The binder, a nanobody, covers a surface of β-strands and adjoining loops on a MoaD/ThiS family protein from Candidatus Thiodiazotropha endoloripes. The target sequence shown may be a single domain of that protein. All structures and outcomes described here come from computation rather than experiment.

Target: MGYQRQASEHQNRSIKLFYFAWLANKTGKQSEEIELPQSVTTIAELLKLLSMRRPEIAPVFDEALLRPIVNKQFAELFTHLDHGDEVALVPNQPTPPATADI

Starting design: QVQLVESGGGLVQAGGSLRLSCGASGTTDGILIMGWYRQASGKQRELVASILGDISTMYADSVKGRFTISRDNAKNTVYLQMNSLKPEDTAVYYCKADSLYRGERYDYWGQGTQVTVSS

Backbone model:
Amino acid sequence: MGYQRQASEHQNRSIKLFYFAWLANKTGKQSEEIELPQSVTTIAELLKLLSMRRPEIAPVFDEALLRPIVNKQFAELFTHLDHGDEVALVPNQPTPPATADI
Amino acid sequence: QVQLVESGGGLVQAGGSLRLSCGASGTTDGILIMGWYRQASGKQRELVASILGDISTMYADSVKGRFTISRDNAKNTVYLQMNSLKPEDTAVYYCKADSLYRGERYDYWGQGTQVTVSS
């Protein structure tokens, strides 16, 4: 509903995440929409949030293993996230790290 | 829709070389990653090499130093140069394209090309 969306927009920013390669298999999703807490403003902080939400696969969100892309441009860990951003997470190594399996 | 067509497979003696090609056609604007996977008989498909854009490459440990991936974005074609081939490189090699198009994720696979390395 449009009115419900307006109320939500002042609490947290919402982004769309896209998972590539083995990360999609590990998360069980090709994409998802995330409401960002006020404390999460950068790619690095987003990765920490994801690891906290999914502790069983937290190692897959290691910032050293992923190349972020924001709105179709390569991004850095310090890149700021805004409402409506499209964030792609692309592994930079061929196999996932060891995890407790889902 | 994207179609991927692999070529360049065949039979080669150990120590030899092959060059695989994969051409992408169709709605290719959203392709971010192209790469090569392989599947030996009775085994799971594994990543061999991939390229993000035309510069960021990634290789399986078993092929580092022997295989080189490259991409011609103008032709939406990816290449795998395979040198110093070993019998354990014998597999069906599949091209893959990972796409983000109009806010949606799409994965595309080729039909595969056989590489056989004789001892």

Residues are numbered sequentially along each chain, without an antibody numbering scheme. The target's strands present a hydrophobic patch of Phe18, Phe20, Ile69 and Val90, accompanied by basic Lys16 and Arg67 and by loop residues that include Phe74 and Asn92 to Pro94. In the starting model, the binder's CDR1 meets Phe20 and Val90, CDR2 reaches from Arg67 to Pro94, and CDR3 lies over Lys16, Phe18 and Phe20. Each round edits the working design, the best one so far.

## Round 1

Relative to the starting design, L32I+M58V is predicted to favor complex formation with the target. In CDR1, Ile32 rests against the target's Phe20 as leucine did. In CDR2, the shorter Val58 gives up methionine's contact with Pro91 but stays against Asn92, Gln93 and Pro94. Both new side chains are β-branched and less flexible, which may lower the cost of ordering them, although their contributions cannot be separated. Both edits enter the working design.

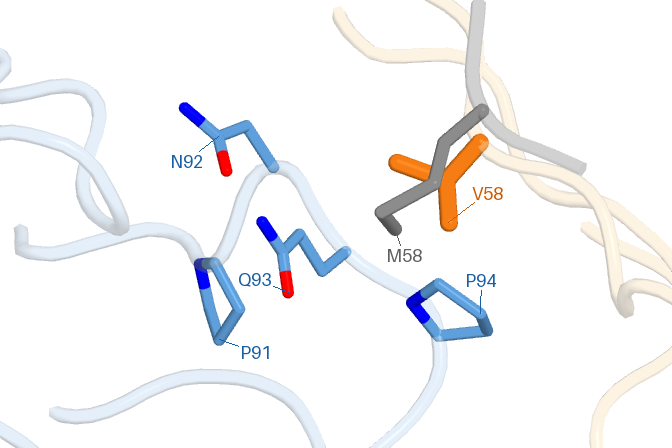
M58V beside target Pro91 to Pro94, with the old side chain in gray, the new one in orange and target residues in blue. The close-ups each come from a single predicted structure, whose polar contacts are dashed; the text counts only contacts that most of the models share.

## Round 2

The predicted result for R105Q is a large setback. Arg105 in CDR3 lies against the target's Phe18, Phe20 and Gln30 and hydrogen-bonds to the Tyr19 backbone. Glutamine keeps the aromatic contacts and that bond but no longer reaches Gln30. The binder's Asp107 also loses its hydrogen bond to Gln30, and a new contact between its Leu100 and Phe20 does not compensate. Arginine's length, and a positive charge suited to aromatic rings, probably matter here. The edit is dropped.

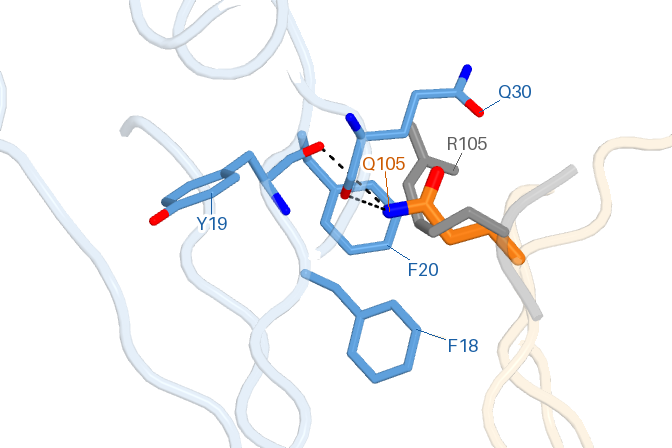
R105Q with target Phe18, Tyr19, Phe20 and Gln30.

## Round 3

With L100E+E104Q+R105Q, the binder is expected to grip the target far worse. No reliable pose emerges, so new contacts cannot be read. In the working design, Leu100 leans on the target's Phe18 and makes a backbone hydrogen bond to Lys72, while Glu104 only grazes Lys16 and Phe18. A carboxylate at 100 would suit the aromatic surface poorly, but R105Q is already damaging alone, so the cost of the other CDR3 edits is unknown. None is kept.

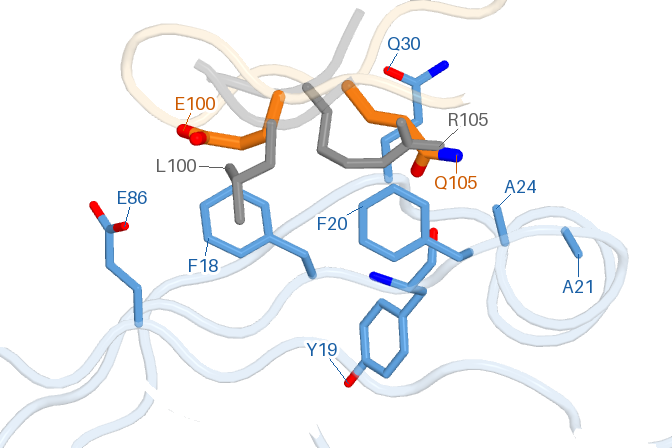
R105Q and L100E near target Phe18, Phe20, Gln30 and Glu86.

## Round 4

Relative to the working design, I33D strongly disfavors the predicted complex. Ile33 in CDR1 sits against the target's Phe20 and Val90, and the aspartate variant cannot be placed with confidence. The likely reason is that aspartate removes hydrophobic bulk and would have to shed water to bury its charge against a nonpolar surface. Ile33 stays.

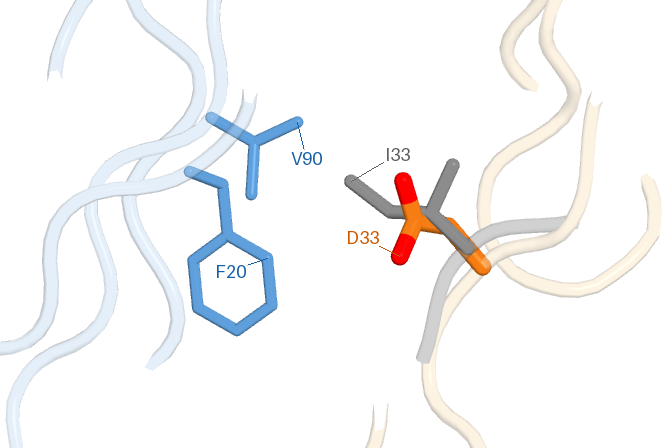
I33D, laid onto the earlier design's pose, with target Phe20 and Val90.

## Round 5

For Y59K, the computed outcome is a large setback. Tyr59 in CDR2 only brushes the target's Pro94, yet exchanging its ring for a flexible, positive side chain leaves the binding mode uncertain. So slight a contact does not explain the result, and the edit is set aside.

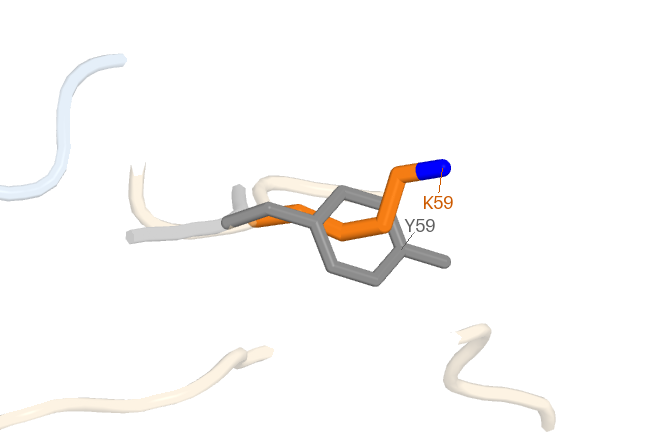
Y59K, laid onto the earlier design's pose, with no target residue close enough to be drawn.

## Round 6

With D29G+G30S+L52P, the modelled grip on the target is much weaker, and no dependable pose is found. In CDR1, Asp29 has no steady contact and Gly30 only skims the target's Lys72. Leu52 in CDR2, however, nestles among Arg67, Ile69, Phe74 and Val90. Proline would shorten that side chain and constrain the backbone, making it a plausible but unisolated cause. All three edits are discarded.

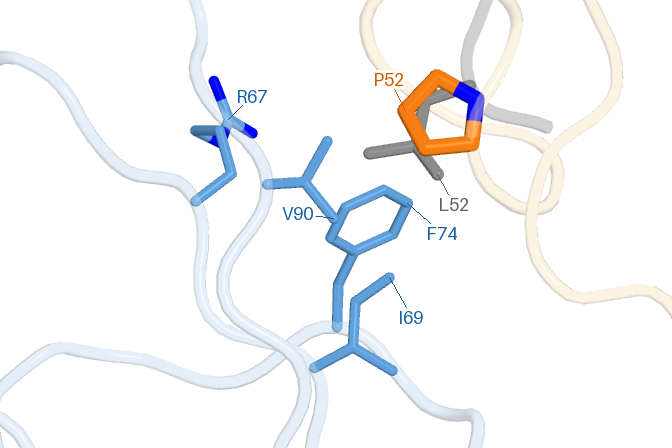
L52P with target Arg67, Ile69, Phe74 and Val90.

## Round 7

Compared with the working design, V58K+E104R+R105E is predicted to disfavor complex formation sharply. The variant has no trustworthy placement. It puts a charge where Val58 meets the target's Asn92 to Pro94, a positive group near Lys16, and a negative group where Arg105 covers Phe18 and Phe20. Any of these could contribute, and the working design is unchanged.

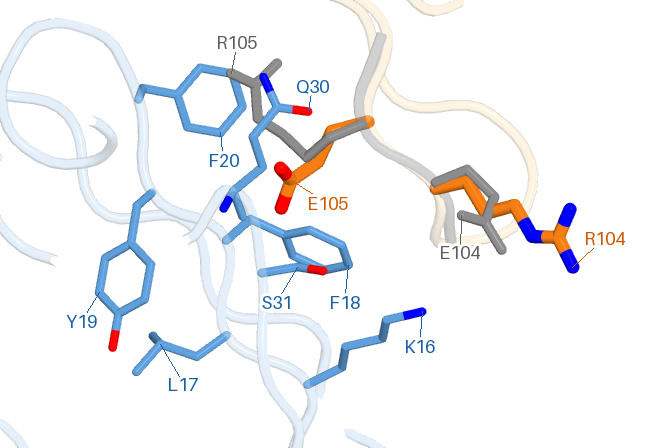
R105E and E104R, laid onto the earlier design's pose, near target Lys16, Phe18, Phe20 and Gln30.

## Round 8

In the prediction, L52M amounts to a neutral change. Met52 keeps leucine's contacts with the target's Arg67, Phe74 and Val90 but loses Ile69. The site appears to accept another hydrophobic side chain of similar size, even an unbranched one. With no gain, Leu52 is retained.

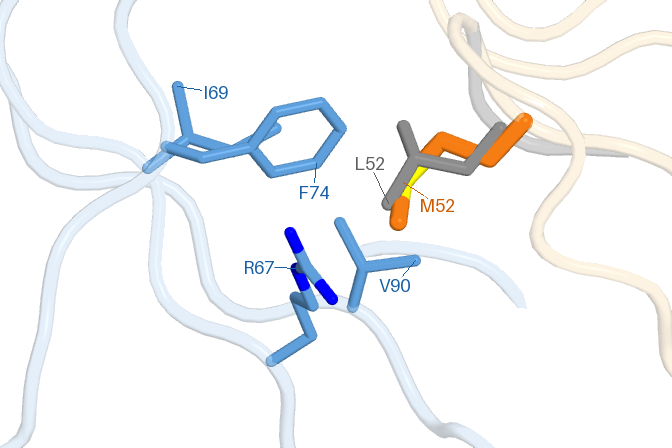
L52M with target Arg67, Ile69, Phe74 and Val90.

## Round 9

With D29A+I32Y+Y59W, the binder is predicted to hold the target far less well, and its position cannot be established. Asp29 has no steady target contact to lose. Tyrosine adds a bulky ring where Ile32 meets the target's Phe20, and tryptophan enlarges the side chain near Pro94. Crowding is possible, but no single edit can be blamed, and none is adopted.

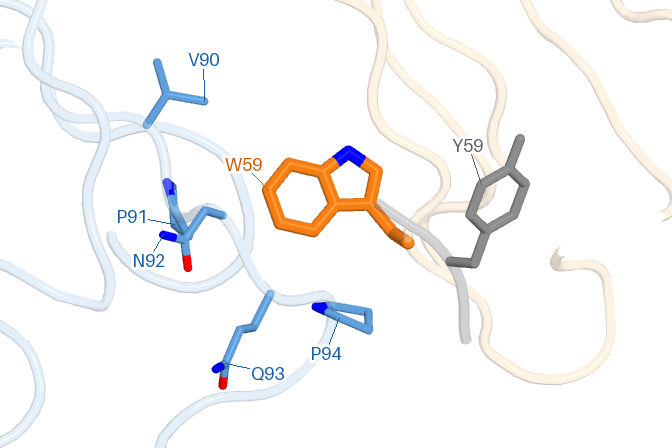
Y59W with target Val90 to Pro94.

## Round 10

Against the working design, L52I+V58M+R105P strongly disfavors binding in the model, leaving no credible pose. Ile52 shifts the branch point of the side chain facing the target's Ile69 and Phe74, and Met58 restores the starting residue. Pro105 removes arginine's reach across Phe18, Phe20 and Gln30 and restricts the CDR3 backbone. Round 2 makes the loss of arginine the leading suspect, without clearing the other edits. The set is dropped.

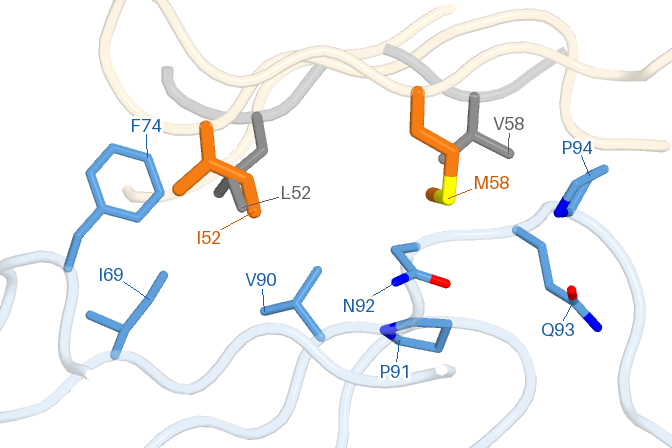
V58M and L52I with target Ile69, Phe74 and Val90 to Pro94.

## Round 11

The predicted summary for Y59F+D98M is a large setback. Phe59 lacks the hydroxyl of a tyrosine that hardly reaches the target's Pro94, and Met98 replaces a CDR3 aspartate lying against Phe20. Methionine might seem a good partner for that ring, but the variant yields no convincing pose. Either lost polar group could matter, and neither edit is kept.

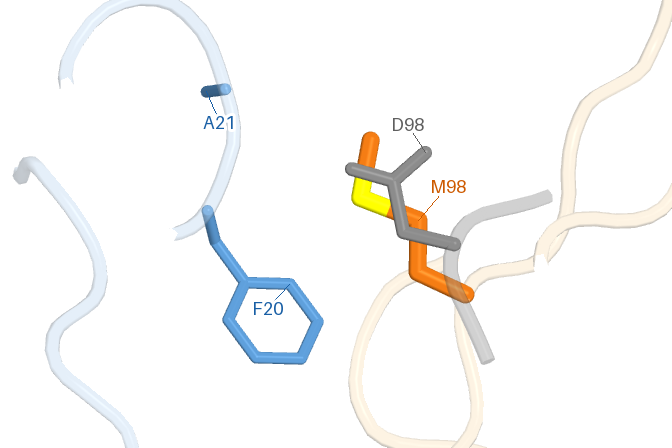
D98M with target Phe20 and Ala21.

## Round 12

With D98E, the binder is expected to grip the target far better. Glu98 keeps aspartate's contact with the target's Phe20 and adds a hydrogen bond to the backbone of Ala21. The extra methylene apparently brings the carboxylate within reach of the main chain while preserving the charge. Because the edit is made alone, the gain can be assigned to it, and it joins the working design.

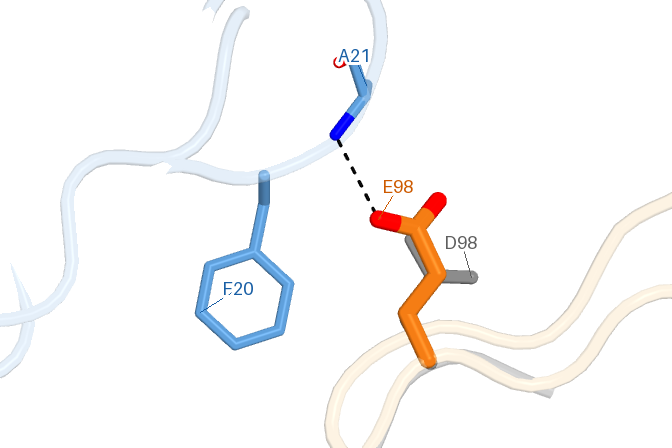
D98E with target Phe20 and Ala21.

## Round 13

Relative to the working design, G30N+Y59P+L100D is computed to disfavor complex formation heavily. No reliable arrangement is obtained. Gly30 and Tyr59 offer the target little or no contact, though replacing glycine or introducing proline can alter the backbone. Asp100 puts a short acid where leucine meets the target's Phe18, echoing round 3, again without isolating the effect. These edits are not carried forward.

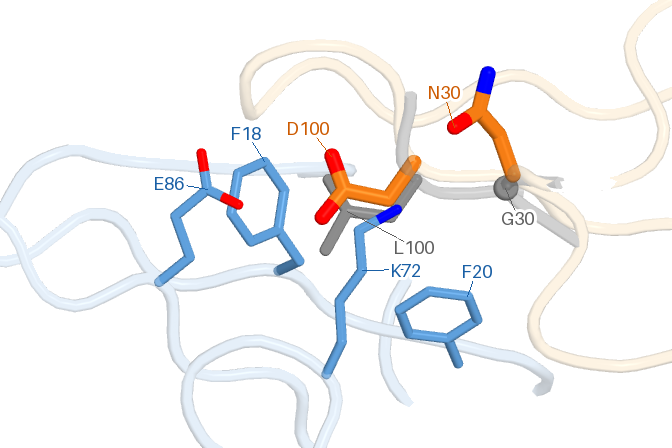
L100D and G30N, laid onto the earlier design's pose, with target Phe18, Phe20, Lys72 and Glu86.

## Round 14

For S56N+Y59K+L100I, the prediction is an improvement. In CDR2, Asn56 gives up serine's hydrogen bond to the target's Arg67 and only brushes Arg67 and Phe74, while Lys59 grazes Pro94 as tyrosine did. Ile100 loses the backbone hydrogen bond to Lys72 but touches Phe20 as well as Phe18. That broader hydrophobic contact may help, although no edit is tested separately in this background. Y59K alone is strongly unfavorable in round 5, so its effect seems to depend on the surrounding sequence. All three edits are kept.

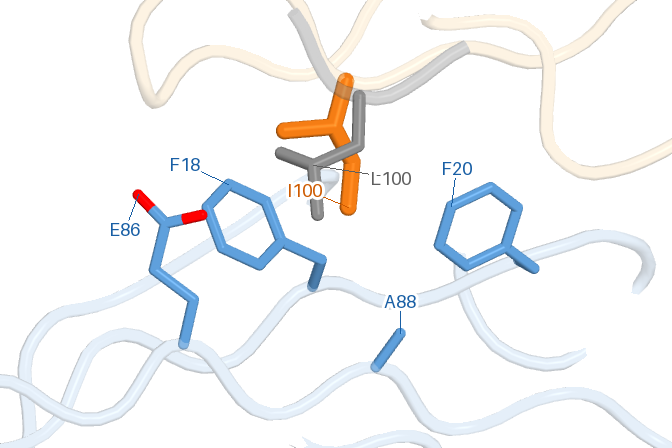
L100I with target Phe18, Phe20, Glu86 and Ala88.

## Round 15

With I32P, the predicted grip on the target is far worse. Pro32 still touches the target's Phe20, but the binder's Leu52 loses its contact with Arg67. This modest change hardly accounts for the size of the effect; proline may distort CDR1 and shift its neighbors. Ile32 remains.

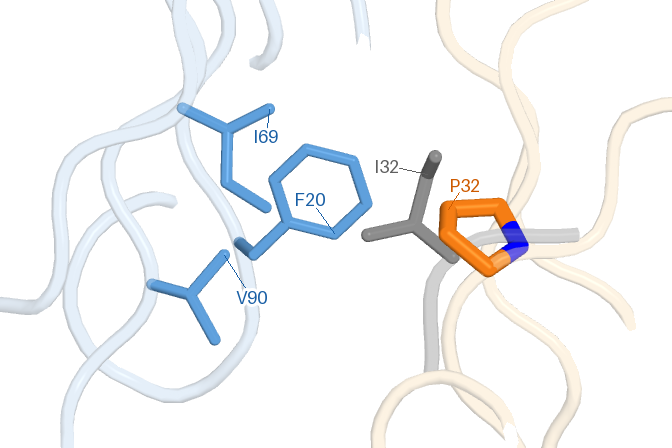
I32P with target Phe20, Ile69 and Val90.

## Round 16

Relative to the working design, E98L is predicted to disfavor complex formation greatly, and the variant has no dependable pose. Leucine could in principle lie against the target's Phe20, but its side chain cannot make glutamate's hydrogen bond to the Ala21 backbone. Together with rounds 11 and 12, this suggests that the position needs a polar tip with sufficient reach. Glu98 is retained.

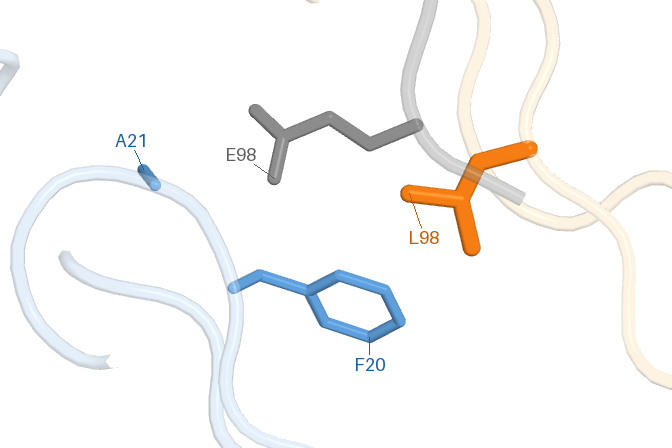
E98L with target Phe20 and Ala21.

## The resulting design

The best design is the one from round 14, carrying L32I+S56N+M58V+Y59K+D98E+L100I. Its interface is modelled with confidence, and it is predicted to bind far better than the starting design.

Final design: QVQLVESGGGLVQAGGSLRLSCGASGTTDGIIIMGWYRQASGKQRELVASILGDINTVKADSVKGRFTISRDNAKNTVYLQMNSLKPEDTAVYYCKAESIYRGERYDYWGQGTQVTVSS

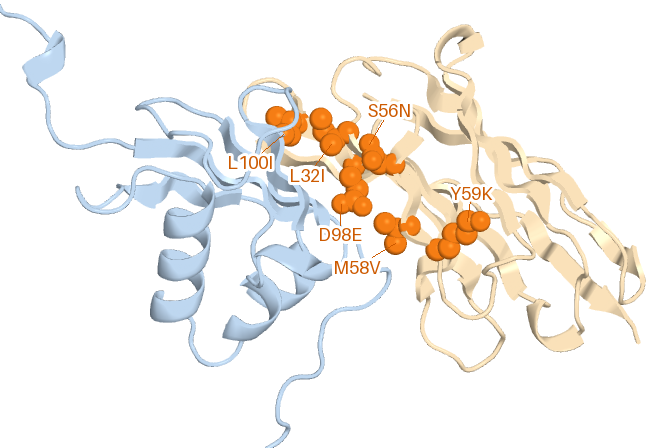
The whole final complex, with the target in pale blue, the binder in pale orange and side chains that differ from the start as orange spheres.

## What the target asks of a binder

The predictions favor aliphatic side chains over the target's hydrophobic patch. The binder's Ile32, Ile33 and Ile100 gather around Phe20, with Ile33 extending to Val90 and Ile100 to Phe18. Leucine or methionine at 52 serves the site by Arg67 and Phe74, while Val58 and framework Leu47 meet the loop at Pro94.

They also favor long, charged side chains that combine ring contact with a bond to the target's backbone: Glu98 to Ala21, the clearest single gain, and Arg105 to Tyr19. Further CDR3 contacts, not tested individually, link the Gly103 backbone and Glu104 to the target's Lys16, and Asp107 to Gln30.

The edits to avoid on their own evidence are aspartate at 33, proline at 32, leucine at 98 and glutamine at 105. Acids at 100 and proline at 52 are suspect, but appear only in combinations. Position 59 calls for caution despite its slight contact, since lysine there is predicted to be harmful in one setting and is part of an improvement in another.